# A minibinder for a phosphoribulokinase/uridine kinase domain-containing protein

Target sequence: MNLTEALTDLFSSPGPHVLAIDGPAGGGKSTLAKDLFLYFSTTREVNLLGLDDIYEGWDNALGYQLTKDLERIVQAHLGQNALSIDIYNWITSSFSEVREIKPKEILIVEGVGSAQEIIRVHKAITIWMDIDPQLGMERVLDRDGHHIAEQMKAWQVLQSQHFAQSGARENADFVITAG

Starting binder: SLTVQPPEDEDDEGFLVLREGGGDDGGDDDDAREQRLILYRLRYMKRKGRPADALIRMVRRAIRLIDELRARGKDTPELRAVRAELLALLAELQ

Predicted starting complex, target first:
């Protein structure tokens, strides 16, 4: 059984639906999320949100603000209400754009922190992208440039602390090994 | 949601982790291990209260995949054991 068949079965129940894709940086979360978005958008109405757009920079990404924003986003989706969110600009280190999210049938959220307990209690379907964090960091540096190496080292600490408390790996519906 | 600890120790943890991508695509042990991880996932989803009609469809699909493997000459005791467990799970869901 492949992932898309399993998700099709789960999404055939009454909506709205939330799908959260979590796991260490560099594990392929964005690629999987985009592939699933394209696949399901052919027949369903789907929103895709990458958490890189809402993290408050390197030091504050996995804090209270992320949890509060995710709860607002999921509650608006489940209530079928539109929501405006501020988008973080990594070049200016500030929130400089506003995006309106209109309610659709399926919301896909991807990023470190997307499958926190506050999200899972709303019956979100969750995927864990299982990669060795050091291998994930190497993939990020190869893709985005080695000039962010110190930020990624600090990020490794933050994401490890977050995962120790989030339960995202242990409570995932699906575990995907990233090779 | 309930707290779940399905890996208990090393054995359970290996059960939850899918093999990383690579050239191991035809081994009978890999096929049986993959189908056992699917069975474990389906039982976990049942314990979490996922909709029974969705799980029934997934269980039937998993059984069909095993039958296709067996028809291709990959009929092993391990695959037959997983198939029997899937039939038991199907009965529990109905």
């Amino acid at each position: 059984m492949n992932l898309t068949e399993a998700l099709t079965d789960l999404f055939s129940s009454p909506g709205p639906h939330v799908l959260a894709i979590d796991g260490p940086a560099g594990g392929g979360k964005s690629t999987l999320a985009k592939d699933l978005f394209l696949y399901f958008s052919t027949t369903r109405e789907v929103n895709l949100l990458g958490l890189d757009d809402i993290y408050e920079g390197w030091d504050n990404a996995l804090g209270y603000q992320l949890t509060k924003d995710l709860e607002r986003i999921v509650q608006a989706h489940l209530g079928q209400n539109a929501l405006s969110i501020d988008i973080y600009n990594w070049i200016t280190s500030s929130f400089s754009e506003v995006r309106e999210i209109k309610p659709k049938e399926i919301l896909i959220v991807e990023g470190v922190g997307s499958a926190q307990e506050i999200i899972r209690v709303h019956k979100a379907i969750t995927i864990w992208m299982d990669i060795d964090p050091q291998l994930g960091m190497e993939r990020v540096l190869d893709r985005d440039g080695h000039h962010i190496a110190e930020q990624m080292k600090a990020w490794q600490v933050l994401q490890s602390q977050h995962f120790a408390q989030s339960g995202a790996r242990e409570n995932a519906d699906f575990v995907i090994t990233a090779g | 949601s309930l707290t779940v600890q399905p890996p208990e120790d090393e054995d359970d943890e290996g059960f939850l982790v899918l093999r990383e991508g690579g050239g191991d695509d035809g081994g009978d042990d890999d096929d049986a291990r993959e189908q056992r991880l699917i069975l474990y996932r389906l039982r976990y989803m049942k314990r979490k209260g996922r909709p029974a009609d969705a799980l029934i469809r997934m269980v039937r699909r998993a059984i069909r995949l095993i039958d296709e493997l067996r028809a291709r000459g990959k009929d092993t005791p391990e695959l037959r054991a997983v198939r029997a467990e899937l039939l038991a799970l199907l009965a529990e869901l109905q």

All structures and binding changes here come from a computational model that predicts and assesses interfaces; none is measured.

## The binder's first helix

Problem: Is K48H, in the first helix, bad news for binding?

Solution: Yes, it is predicted to be bad news relative to the starting design. Binder Lys48 forms a salt bridge with target Asp173 and a hydrogen bond to the backbone of target Asn171. With histidine, the binder cannot be placed reliably, perhaps because this shorter, mostly uncharged side chain cannot maintain those links.

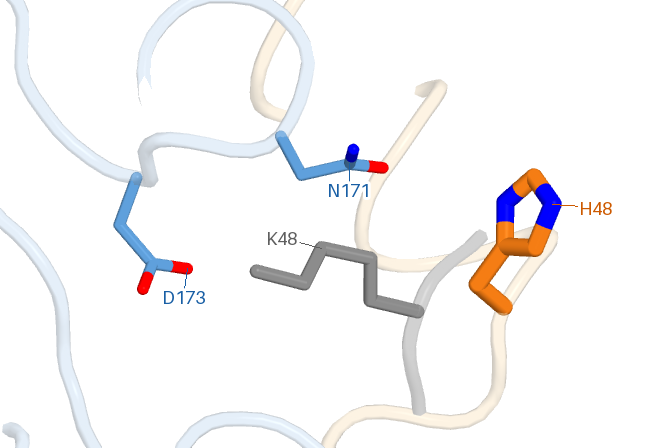
K48H laid onto the earlier pose near target Asn171 and Asp173, with the old side chain gray, the new one orange and target residues blue. Each close-up shows one of several predicted models, with close polar atoms joined by dashes; the description keeps to bonds found in a majority of the models.

Problem: Is L42K, in the same helix, an improvement over the running best?

Solution: No, it is a predicted step backward, so the starting design stays. Binder Leu42 only grazes target Met1, yet the lysine variant has no dependable binding position. So slight a contact explains little; the charge may instead disturb the binder's own packing.

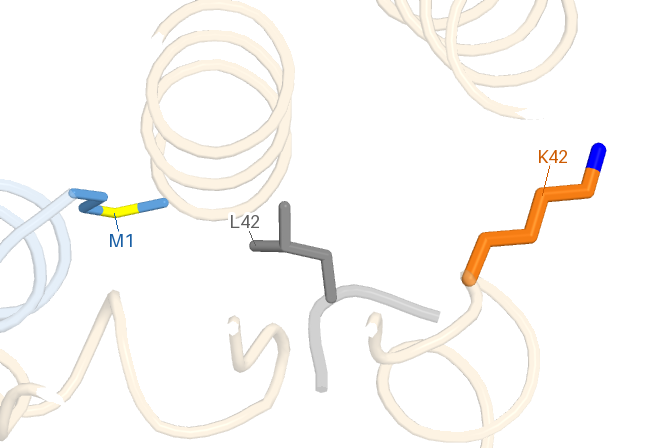
L42K laid onto the earlier pose near target Met1.

Problem: Is R41W, also in this helix, a gain, a loss or neutral for binding?

Solution: A large predicted gain, and R41W becomes the running best. Binder Arg41 rests against target Val175, whereas tryptophan lies against target Met1 and Phe174 and hydrogen-bonds to the Asp173 backbone. The binder shifts, bringing its Leu2, Leu16 and Leu18 against target Leu3, Phe174 and Ile176, respectively. Binder Met45 leaves target Phe174, and binder Arg57 loses its salt bridge to target Asp9. The broader hydrophobic contact probably outweighs these losses.

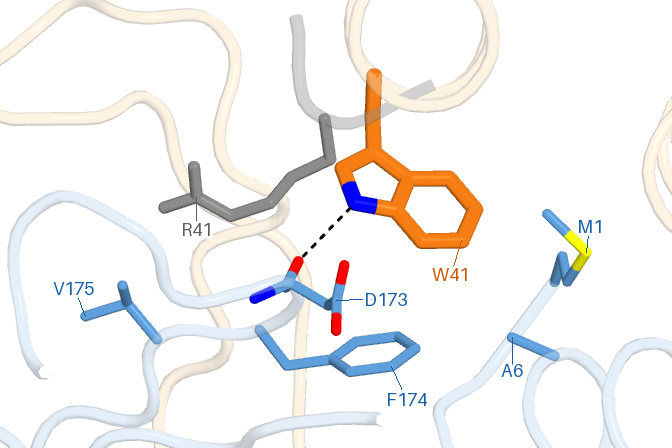
R41W with target Met1, Ala6, Asp173, Phe174 and Val175.

## Loop position 15 and the helices facing target Met1

Problem: What affinity change is expected for F15I, in the loop before the binder's second strand?

Solution: None to speak of is predicted, and phenylalanine stays. Binder Phe15 touches target Arg169, Glu170 and Val175, while isoleucine keeps only Val175. Binder Arg19 also gains contact with target Gly179. The ring's extra contacts seem to be worth little.

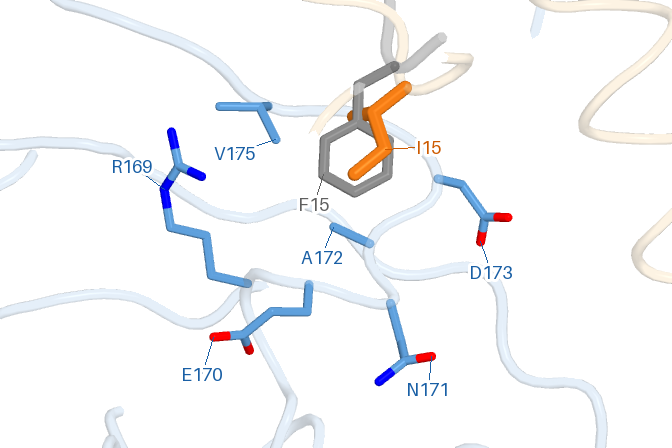
F15I with target Arg169 through Asp173 and Val175.

Problem: If L65E were made in the second helix, would binding suffer?

Solution: No, predicted binding actually improves, making R41W/L65E the running best. Binder Leu65 hardly reaches target Met1, but glutamate sits against it and hydrogen-bonds to its backbone. Binder Arg19 meets target Gly179 here too. The new hydrogen bond plausibly more than offsets the like charge of nearby target Glu5.

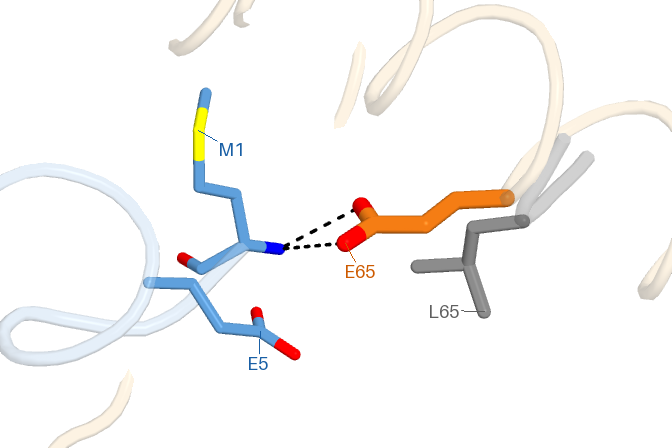
L65E with target Met1 and Glu5.

Problem: With Glu65 now in the binder, is F15I bad news for binding?

Solution: No, the prediction is neither good nor bad, and the mutation is not kept. In this background binder Phe15 touches only target Val175. Isoleucine adds target Phe174, apparently to little effect.

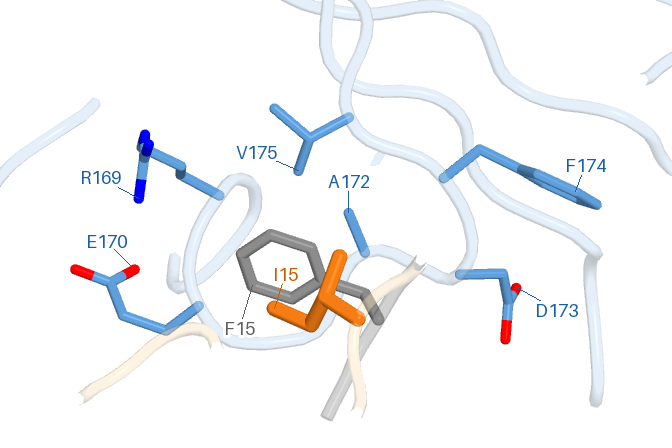
F15I with target residues including Asp173, Phe174 and Val175.

Problem: Does I38Y, in the first helix, improve on the running best?

Solution: No, modelled binding takes a step backward. Both side chains contact target Met1, but with tyrosine, binder Leu18, Arg57 and Met58 lose their packing against target Ile176, Asp9 and Met1, respectively. The larger ring may wedge the surfaces apart.

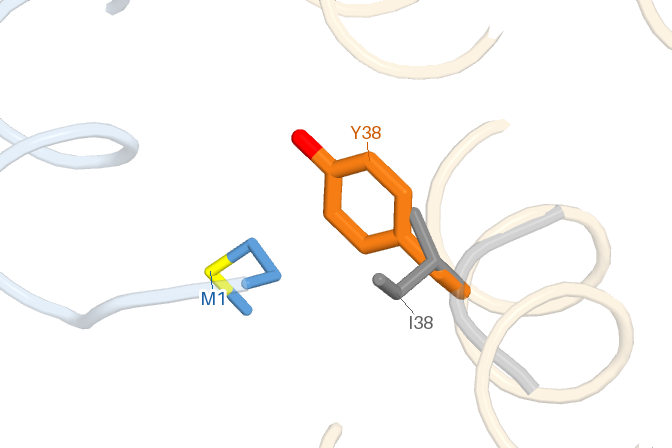
I38Y beside target Met1.

## The second strand and the loop before it

Problem: Should R19M, in the second strand, be labelled gain, loss or neutral?

Solution: Neutral, by prediction, so arginine stays. Binder Arg19 lies against target Gly179, while methionine just brushes target Leu3. Binder Trp41 gains target Ala6, but binder Phe15 loses target Val175, and binder Leu16 loses both its contact with target Phe174 and its backbone hydrogen bond to Val175. The contacts do not explain why these losses cost so little.

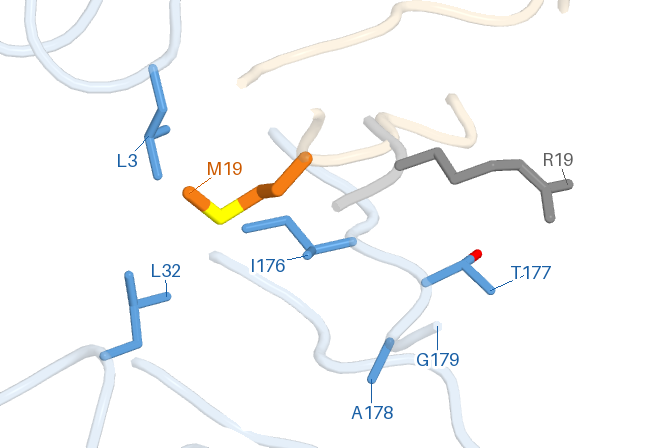
R19M with target Leu3, Leu32 and Ile176 through Gly179.

Problem: What is the expected affinity change for the loop mutation F15A?

Solution: A predicted increase, and F15A/R41W/L65E becomes the running best. Binder Phe15 touches target Val175, and alanine touches both Phe174 and Val175. Binder Asp11 comes against target Glu170 and binder Asp12 approaches target Asp130, both like-charge pairings. Isoleucine reaches Phe174 and Val175 without benefit, so contacts alone do not explain the gain. A very small side chain may let the loop settle more comfortably.

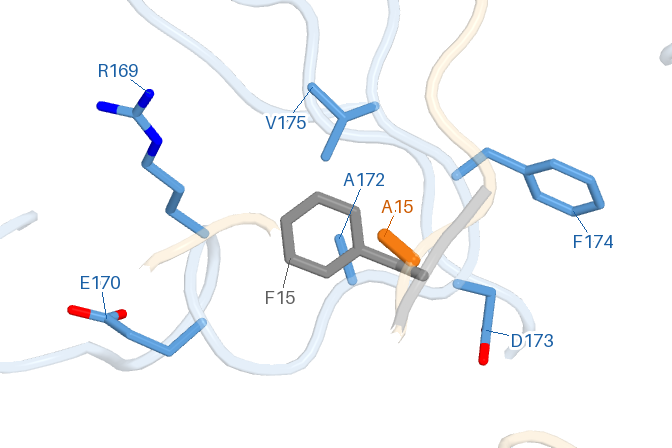
F15A with target residues including Glu170, Phe174 and Val175.

Problem: Would binding suffer with R19F in the second strand?

Solution: No, it is expected to hold steady, and the running best is unchanged. Phenylalanine keeps arginine's contact with target Gly179 and adds Thr177. Binder Asp9 loses its salt bridge to target Arg169, while binder Asp11 leaves the like-charged target Glu170. These changes may roughly cancel.

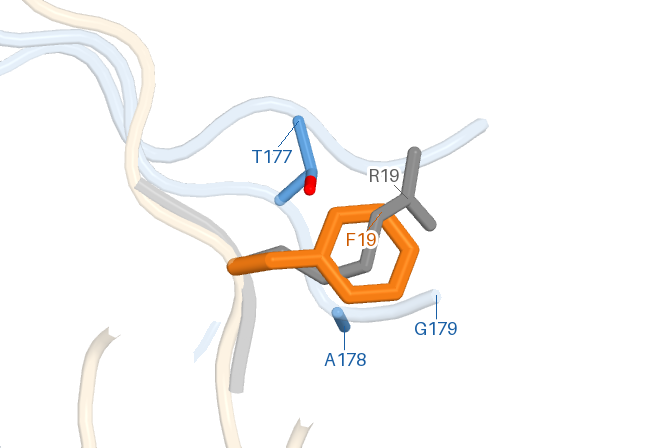
R19F with target Thr177, Ala178 and Gly179.

## The second helix

Problem: Does A54L, early in the second helix, spell bad news for binding?

Solution: Yes, predicted binding weakens. Alanine and leucine both contact target Leu10. With leucine, binder Trp41 trades target Ala6 for Leu10, binder Arg57 hydrogen-bonds to target Ser12, binder Arg61 presses against target Asp9, and binder Asp11 leaves target Glu170. These contacts give no clear reason for the loss, though the extra bulk may alter how the helix sits.

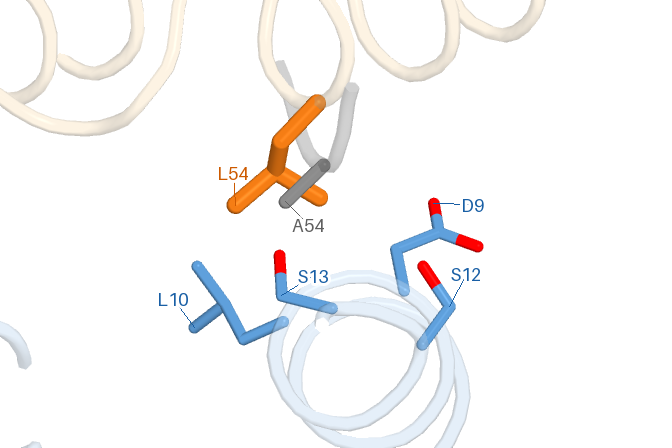
A54L with target Asp9, Leu10, Ser12 and Ser13.

Problem: Is M58N, one turn further along, an improvement over the running best?

Solution: No, it is a large step backward in predicted binding. Binder Met58 spans target Met1, Ala6, Asp9 and Leu10, and the asparagine variant yields no trustworthy complex. A short, polar amide probably cannot fill this largely nonpolar site.

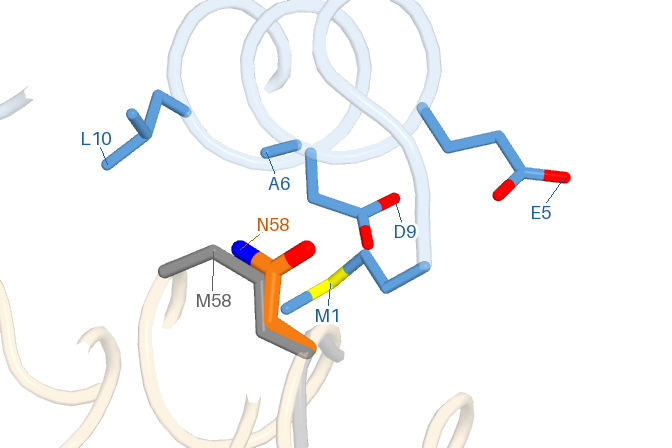
M58N laid onto the earlier pose near target Met1, Glu5, Ala6, Asp9 and Leu10.

## The paired strands and the loop between the helices

Problem: Is L18I, in the second strand, a gain, a loss or neutral?

Solution: It is computed to be neutral, and leucine stays. Isoleucine preserves the contact with target Leu3 and the backbone hydrogen bonds to target Val175 and Thr177. Both it and binder Glu20 gain target Ile176, while binder Leu2 loses target Leu3 and Ile176, and binder Asp9 loses its salt bridge to target Arg169. Strands pair through their backbones, which may be why either side chain serves.

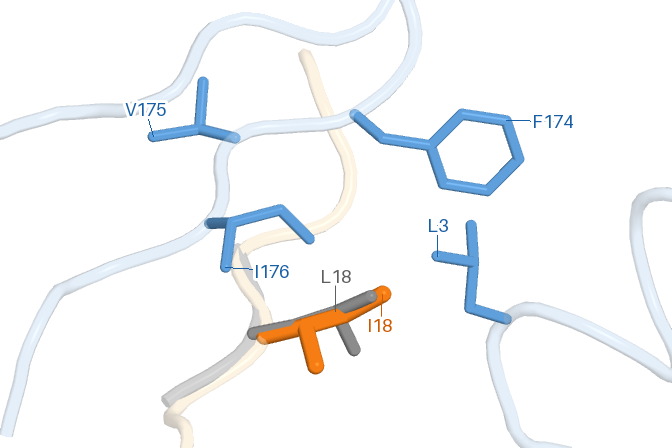
L18I with target Leu3, Phe174, Val175 and Ile176.

Problem: How is affinity expected to change with P51L, in the loop between the helices?

Solution: A decrease is predicted. Binder Pro51 nestles against target Ser13, which leucine scarcely meets. Binder Ala15 gains target Asp173, but binder Asp9 and Asp11 part from target Arg169 and Glu170, respectively. Proline's rigidity may hold this loop in a shape that fits the target.

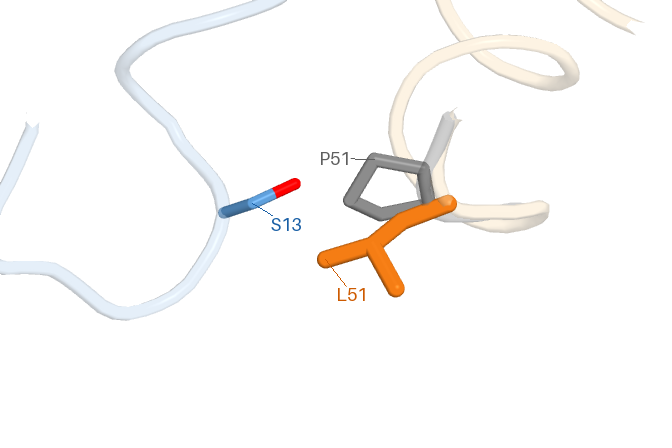
P51L beside target Ser13.

Problem: If R50D were made in the same loop, would binding suffer?

Solution: Yes, predicted binding suffers greatly. Binder Arg50 hydrogen-bonds to the backbones of target Lys123 and Ala124, lies along Ile125 and forms a salt bridge with Asp173. The aspartate variant finds no convincing placement. Its side chain is probably too short for these contacts and would be expected to repel target Asp173.

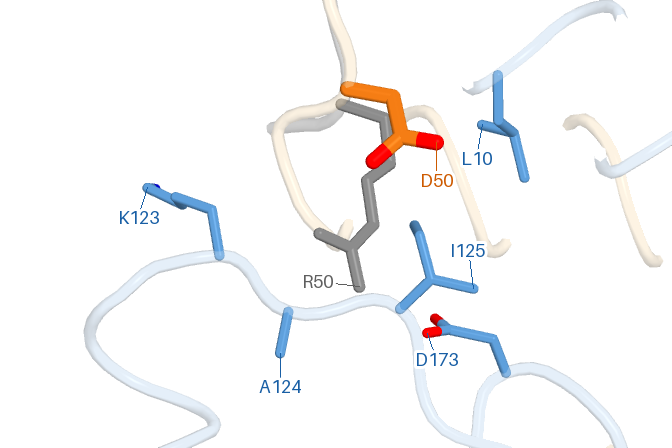
R50D laid onto the earlier pose near target Leu10, Lys123, Ala124, Ile125 and Asp173.

## What this target wants from a binder

The best variant overall is F15A/R41W/L65E, predicted to bind far better than the starting design.

Final binder: SLTVQPPEDEDDEGALVLREGGGDDGGDDDDAREQRLILYWLRYMKRKGRPADALIRMVRRAIREIDELRARGKDTPELRAVRAELLALLAELQ

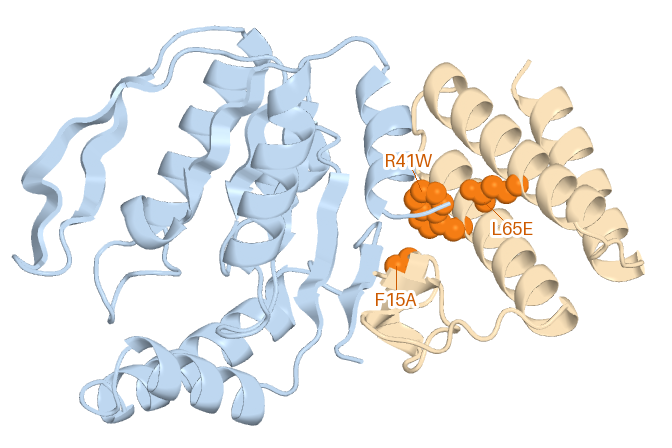
The final complex, with the target pale blue, the binder pale orange and the side chains changed by F15A/R41W/L65E as orange spheres.

The predictions favor hydrophobic cover for target Met1, Ala6, Leu10 and Phe174, supplied by tryptophan at binder position 41 and methionine at 58. They also favor long, positive side chains at binder positions 48 and 50 to meet target Asp173, and glutamate at 65 to reach the backbone of target Met1.

The binder's second strand pairs with the target backbone from Asp173 to Gly179 and tolerates the side-chain swaps tried at 18 and 19. Elsewhere in the binder, the predictions prefer alanine at 15 and 54, isoleucine at 38, leucine at 42 and proline at 51. They argue against extra bulk at 38 or 54, lysine at 42, histidine at 48 and, above all, a short polar residue at 58 or an acidic one at 50.